Researcher: The target is the DNA-binding dual transcriptional regulator OmpR: MQENYKILVVDDDMRLCALLERYLTEQGFQVRSVANAEQMDRLLTRESFHLMVLDLMLPGEDGLSICRRLRSQSNPMPIIMVTAKGEEVDRIVGLEIGADDYIPKPFNPRELLARIRAVLRRQANETARRTVTGRGGNCFR

The starting minibinder is: PISERRKRALIDYMRRLAAALRAEGQYDASRRLLEVARRFEAGRISLRPVAFAIVDHYVLRRRWLRRNGLPPQ

The predicted pose of the binder on its target:
């Protein structure tokens, strides 16, 4: 199966970004990474992505704020949140405001891959279902 | 549905955030967030509006801290 999906990683941990770029590229994804919300916004003006991996603990605007803002702009791009800040309230709030999944750091890259594939598969199924029923929505929930 | 433990955790979080807002002089924001917490405890609003209120007040506080040269909490 050829995967043409493009993944955006938003995380200021450059070592993790490099690891994820290498790993996910080996799995057939196109991968870009940025370190903060400002870089993310500039990139999104030029390119579109099929999924975002979003760290909550970013300098400047944090991941919860980013997720809230993207969903308020009706951007349906799937978001998987990751963070060392794994408090239950942050997860509850993140998923409720529109994140598709949440993974605490440290994580196994294979676990992230599995979650990426599950989210993308679900979105593809929701697109097919929408063609039949005319319903759309958050494919994670 | 949300468990009572998780509901209490959200209420406690809102109360802590409201207290921080009040200590920083953001009295209207603190008061509004406490009203959200009160309504949630009483079962008068659901989880989704609570989550949005938490993020909105959290973002407001972070912006205020940056504007005043203080580290994020």
């Amino acid at each position: 199966m050829q995967e043409n999906y493009k993944i955006l990683v938003v995380d200021d941990d450059m070592r993790l970004c490099a690891l994820l770029e290498r790993y996910l590229t080996e799995q057939g994804f196109q991968v870009r990474s940025v370190a903060n919300a400002e870089q993310m916004d500039r990139l999104l003006t030029r390119e579109s992505f099929h999924l975002m991996v979003l760290d909550l603990m970013l300098p400047g605007e944090d991941g919860l704020s980013i997720c809230r803002r993207l969903r308020s702009q009706s951007n349906p791009m799937p978001i998987i949140m990751v963070t060392a800040k794994g408090e239950e309230v942050d997860r509850i709030v993140g998923l409720e405001i529109g994140a598709d999944d949440y993974i605490p750091k440290p994580f196994n890259p294979r676990e992230l891959l599995a979650r990426i594939r599950a989210v993308l598969r679900r979105q593809a199924n929701e697109t097919a279902r929408r063609t039949v029923t005319g319903r759309g929505g958050n494919c994670f929930r | 549905p949300i468990s009572e433990r998780r509901k209490r955790a959200l209420i406690d979080y809102m109360r802590r955030l409201a207290a921080a807002l009040r200590a920083e002089g953001q009295y209207d924001a603190s008061r509004r967030l406490l009203e959200v917490a009160r309504r949630f405890e009483a079962g008068r609003i659901s989880l989704r509006p609570v989550a949005f209120a938490i993020v909105d007040h959290y973002v407001l506080r972070r912006r205020w801290l940056r504007r005043n040269g203080l580290p994020p909490q």

Modeller: All structures and effects here are computed predictions, judged at the binding interface, rather than measurements.

Researcher: The first step is R6K+V55I. What happens?

Modeller: Binder Arg6 forms a salt bridge with target Glu88 and touches Ile92, while binder Val55 nestles against target Leu64, Arg68 and Ile97. The pair is predicted to weaken binding greatly. No reliable bound arrangement emerges, so contacts cannot tell us which mutation is responsible.

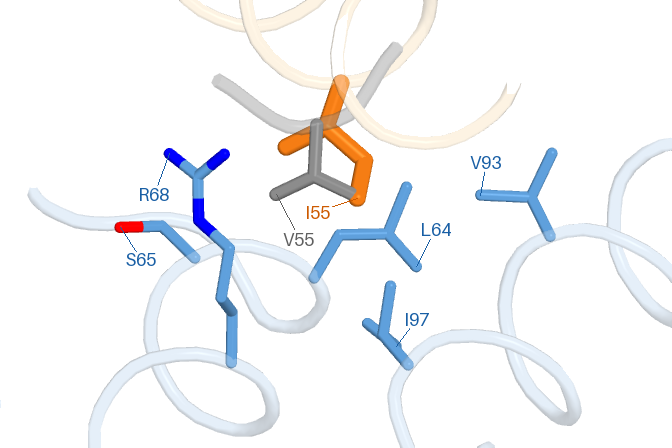
V55I is shown with the old side chain gray, the new one orange, and target Leu64, Ser65, Arg68, Val93 and Ile97 blue. Dashes in these pictures mark polar contacts in a single prediction; some don't hold up in repeat predictions, and the text doesn't count them.

Researcher: What about R6W+R62H?

Modeller: Binder Arg6, in helix 1, also lies near the target's like-charged Arg91; binder Arg62, in helix 3, rests against target Asp62. Predicted affinity decreases sharply, and the binder's placement is uncertain. Tryptophan may be too bulky here, but its effect is not isolated.

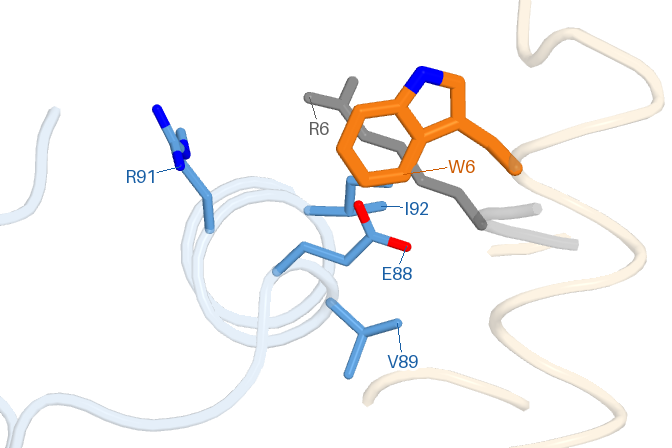
R6W is shown beside target Glu88, Val89, Arg91 and Ile92.

Researcher: And L10R+V59K?

Modeller: Binder Leu10, in helix 1, meets target Val89 and Ile92, and binder Val59, in helix 3, touches target Ser65. This variant is predicted to bind far worse, so the start remains the running best. There is no trustworthy pose, though putting a charge against a hydrophobic patch is a plausible cost.

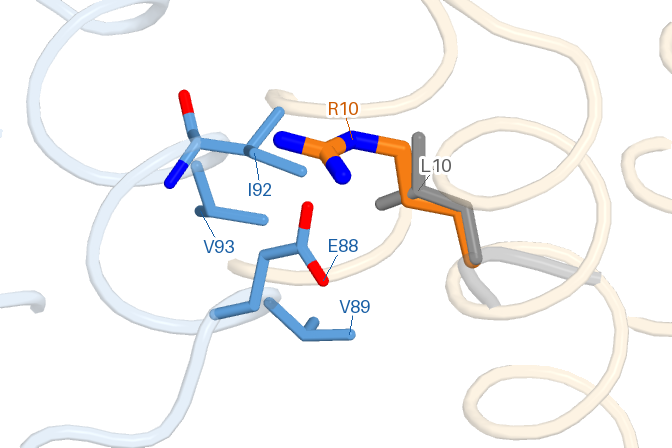
L10R is overlaid on the earlier design's pose, with target Glu88, Val89, Ile92 and Val93.

Researcher: What does Y58K do?

Modeller: Binder Tyr58, in helix 3, lies against target Asp62. The mutation is predicted to strengthen binding greatly and gives the new running best. Lys58 forms a salt bridge with target Asp90, although binder Arg6 loses some packing against target Glu88. A flexible, positive side chain probably suits these acidic surroundings better than an aromatic ring.

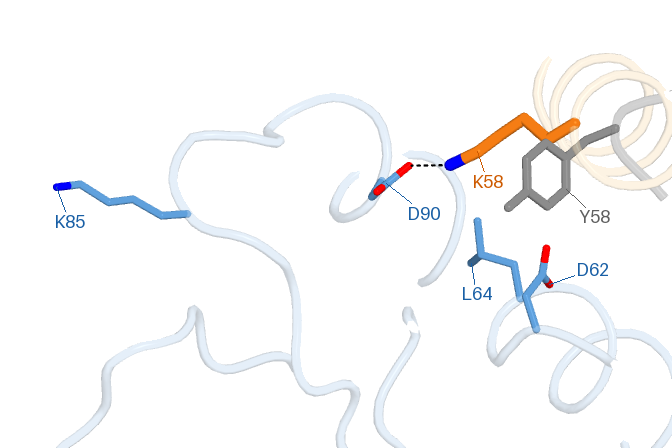
Y58K is shown among target Asp62, Leu64, Lys85 and Asp90.

Researcher: With Lys58 in place, how does R6Q+F52L fare?

Modeller: Binder Arg6 still contacts target Glu88 and Ile92, and binder Phe52, in helix 3, leans on target Arg68 and Ile97. Predicted affinity increases, and both mutations are kept. Gln6 hydrogen-bonds to Glu88 and retains Ile92, while Leu52 retains only Arg68. Binder Arg48 also gains a hydrogen bond to the backbone of target Glu96. Removing a positive charge near target Arg91 might help, but neither mutation can take the credit alone.

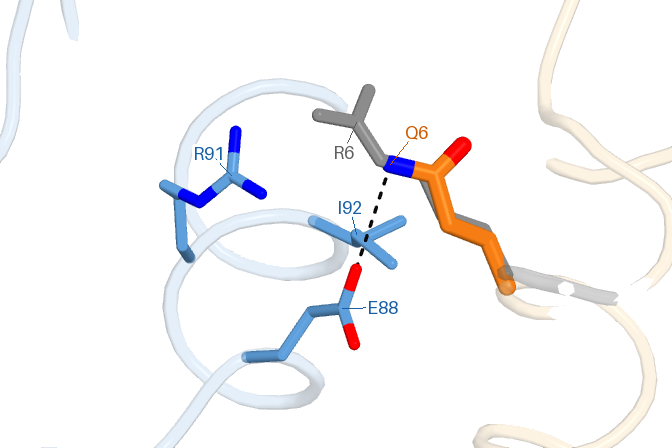
R6Q is shown with target Glu88, Arg91 and Ile92.

Researcher: What happens with R48A?

Modeller: Besides that hydrogen bond, binder Arg48 in helix 3 presses against target Glu96. Alanine is predicted to be tolerated, with no real gain, so arginine stays. Ala48 still touches Glu96 and hydrogen-bonds to it through its own backbone, which suggests the long side chain is dispensable.

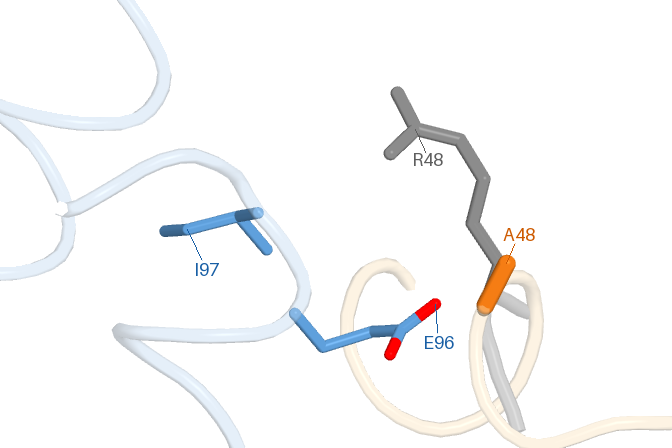
R48A is shown next to target Glu96 and Ile97.

Researcher: How about L47V+V55D?

Modeller: Binder Leu47, in helix 3, touches target Ile92 and Glu96; binder Val55 sits among target Leu64, Arg68 and Ile97. The pair is predicted to be very damaging and is dropped. Val47 no longer reaches Ile92. Asp55 makes a salt bridge with Arg68, but lies against the two hydrophobic residues and near target Asp62. Binder Arg48 loses its packing with Glu96, and binder Arg62 its hydrogen bond to the backbone of target Gly60. Lost packing, charge burial and repulsion may together outweigh the new bridge.

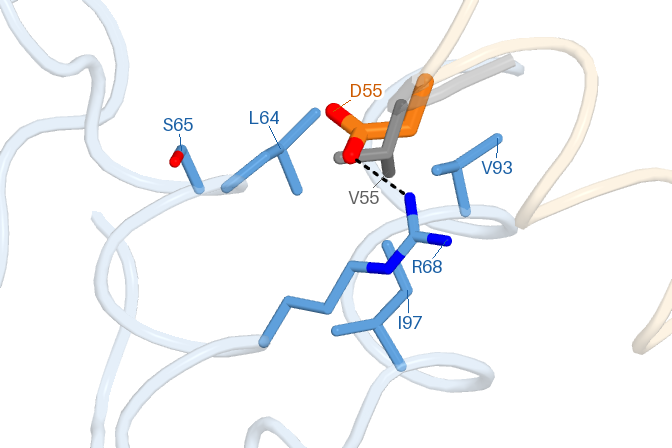
V55D is shown amid target Leu64, Ser65, Arg68, Val93 and Ile97.

Researcher: What comes of R5I?

Modeller: Binder Arg5, in helix 1, forms a salt bridge with target Glu88. Predicted affinity is essentially unchanged, and the running best stands. Ile5 makes no consistent target contact, so the bridge seems to contribute little, as is common when water competes for exposed charges.

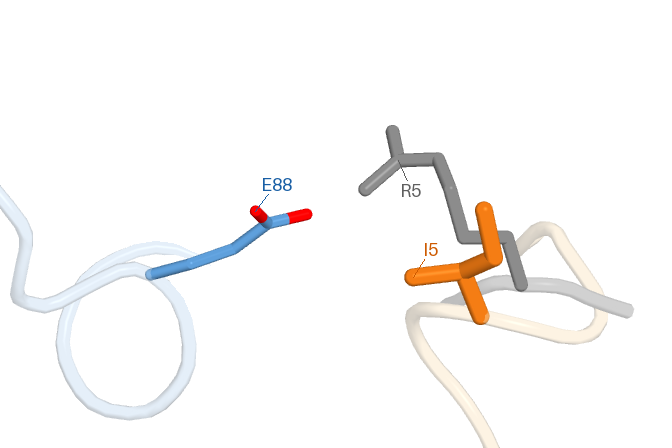
R5I is shown near target Glu88.

Researcher: And V55F?

Modeller: This replaces the binder valine lying against target Leu64, Arg68 and Ile97. The variant is predicted to bind much worse, so valine stays. Phe55 keeps Leu64 and Arg68 but trades Ile97 for target Ser65, and binder Arg62 again loses its bond to target Gly60. The ring is probably too large to sit as valine does, so hydrophobicity alone seems insufficient.

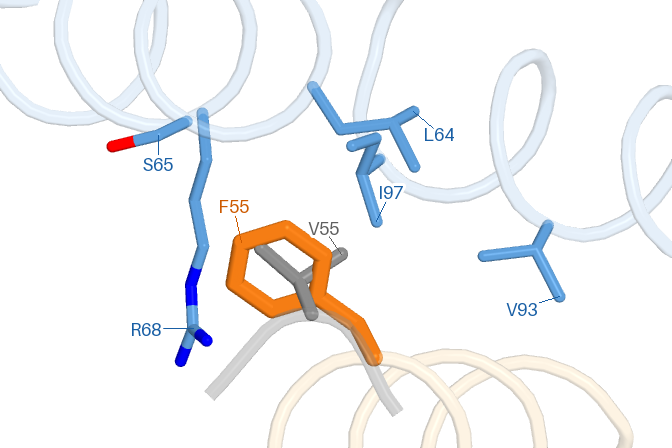
V55F is shown with target Leu64, Ser65, Arg68, Val93 and Ile97.

Researcher: What is the effect of A51F+L52W?

Modeller: In helix 3, binder Ala51 faces target Val93 and Glu96, and binder Leu52 touches target Arg68. Predicted affinity decreases steeply, and neither mutation is kept. The binder cannot be placed with confidence. Two larger side chains could hold the helix away from the target, though their separate effects are unknown.

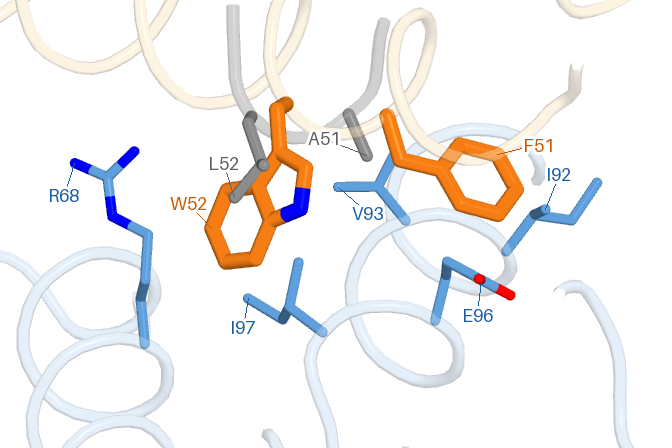
A51F+L52W is shown with target Arg68, Ile92, Val93, Glu96 and Ile97.

Researcher: How does Y13Q+I54V compare?

Modeller: Binder Tyr13, in helix 1, covers target Val89, and binder Ile54, in helix 3, meets target Val93. This step is predicted to weaken binding greatly and is set aside. Both replacements keep those partners, but binder Leu10 loses target Ile92. Smaller side chains may cover the hydrophobic patch less fully, although the contacts only partly explain so large a drop.

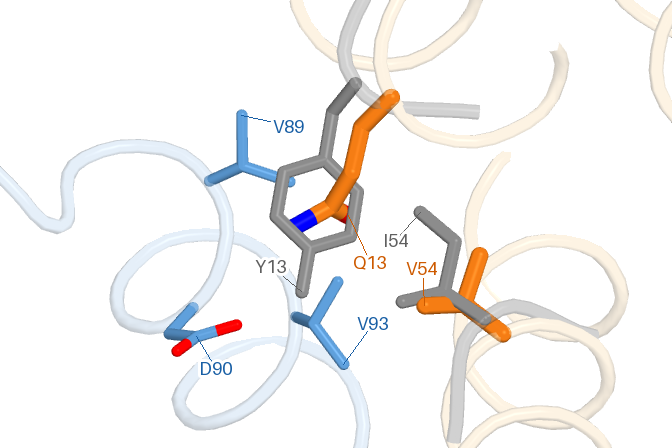
Y13Q+I54V is shown beside target Val89, Asp90 and Val93.

Researcher: What about A9K+V59A?

Modeller: Binder Ala9, in helix 1, only grazes target Glu88 and Val89, and binder Val59 now just brushes target Ser65. The pair is predicted to be advantageous and becomes the running best. Lys9 forms a salt bridge with Glu88, Ala59 stays marginal, and binder Arg62 gains packing against target Asp62. Reaching Glu88 may help, but the two mutations are not separated.

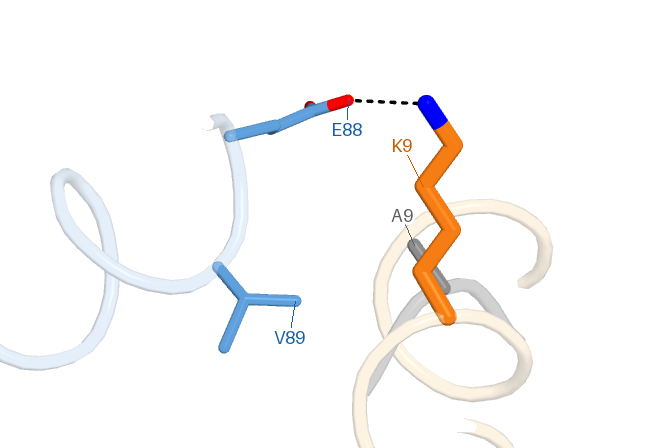
A9K is shown with target Glu88 and Val89.

Researcher: From there, what does K9N do?

Modeller: It replaces the binder lysine paired with target Glu88. Predicted affinity holds about level, and Lys9 is retained. Asn9 hydrogen-bonds to the same glutamate, suggesting that a neutral polar contact serves about as well as a charged one.

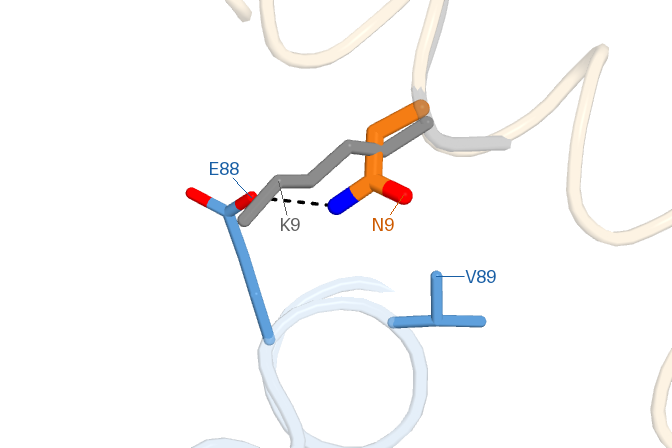
K9N is shown next to target Glu88 and Val89.

Researcher: And I2L+R62Q?

Modeller: Binder Ile2, in a loop, skims target Ile92. Binder Arg62 lies against target Asp62, forms a salt bridge with it, and hydrogen-bonds to the backbone of target Leu58 and Gly60. The pair is predicted to be tolerated without benefit, and is not adopted. Leu2 settles against Ile92, while Gln62 keeps only slight contact with Asp62. Binder Leu52 gains a backbone hydrogen bond to target Arg68, and binder Val55 reaches target Ser65. These gains might offset the losses, or the arginine may simply matter little.

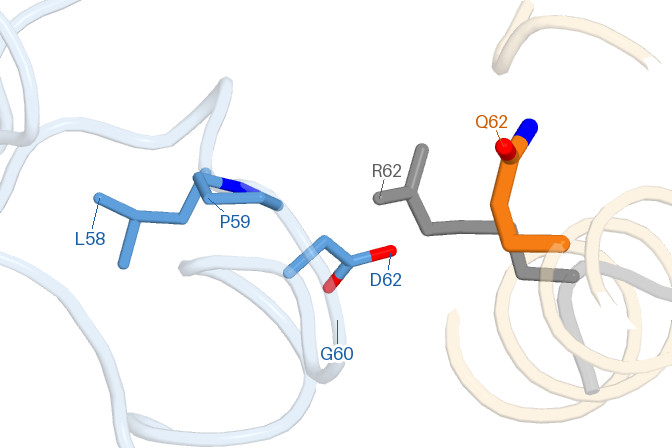
R62Q is shown with target Leu58, Pro59, Gly60 and Asp62.

Researcher: What does R62Q do by itself?

Modeller: Binder Arg62 starts with those same bonds to the target loop. Again predicted affinity hardly moves, and arginine stays. Gln62 only brushes target Asp62, while binder Arg66 comes against target Gly60. Leu2 is thus apparently unnecessary as compensation, and even a well-connected residue can be replaceable.

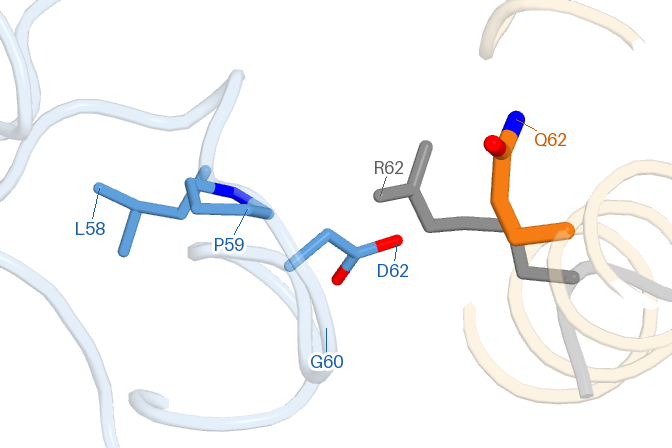
R62Q is shown beside target Leu58, Pro59, Gly60 and Asp62.

Researcher: How about R66K?

Modeller: Binder Arg66, in helix 3, has only glancing contact with target Gly60 and Glu61 in the running best. The variant is predicted to bind about equally well and is not carried forward. Lys66 has no lasting target contact, consistent with a position at the interface's edge.

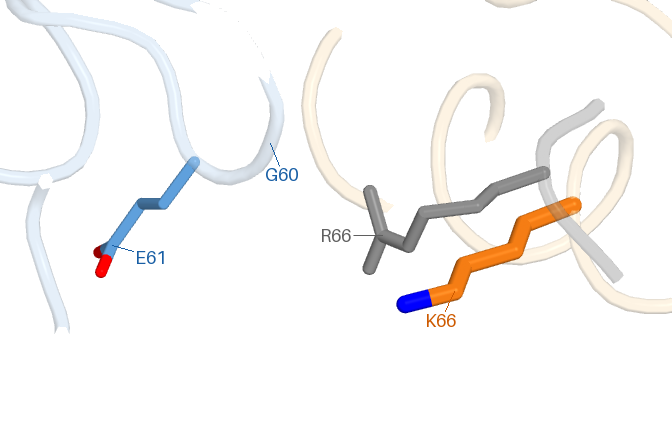
R66K is shown near target Gly60 and Glu61.

Researcher: Which design is best overall?

Modeller: The one carrying R6Q+A9K+F52L+Y58K+V59A. It is predicted to bind far better than the start, with a confidently modelled interface. Its sequence is: PISERQKRKLIDYMRRLAAALRAEGQYDASRRLLEVARRFEAGRISLRPVALAIVDHKALRRRWLRRNGLPPQ

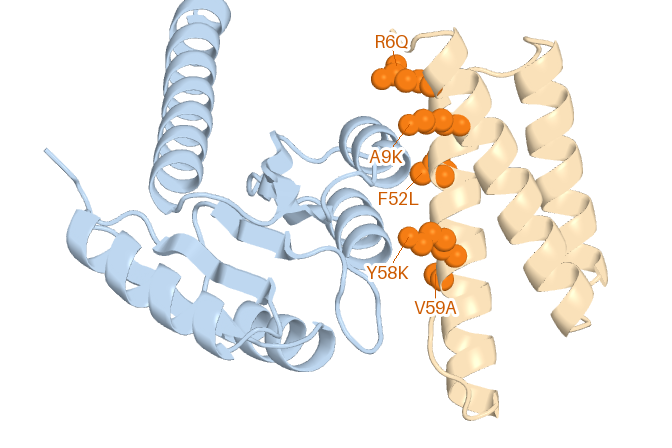
The whole final complex is shown with the target pale blue, the binder pale orange, and side chains differing from the start as orange spheres.

Researcher: So what does this target want from a binder?

Modeller: The predictions favor a closely fitted hydrophobic core with a polar rim. Binder Leu10, Tyr13, Leu47, Ala51 and Ile54 cover target Val89, Ile92 and Val93, while binder Val55 fits against target Leu64 and Ile97. Position 55 appears to need a compact, nonpolar side chain. Keeping position 51 small and the other core positions large and hydrophobic also looks favorable, though that evidence comes from paired mutations.

At the rim, the clearest predicted gain is binder Lys58 pairing with target Asp90. The favored design also offers target Glu88 polar partners: glutamine at binder position 6 and lysine at 9, where asparagine does about as well. Binder Leu52 and Asp56 meet target Arg68, though the aspartate's salt bridge is untested. The binder's arginines at 5, 48, 62 and 66 each appear replaceable. The predictions argue against adding charge or bulk to the core, or trimming its larger side chains, even when a new salt bridge comes with the change.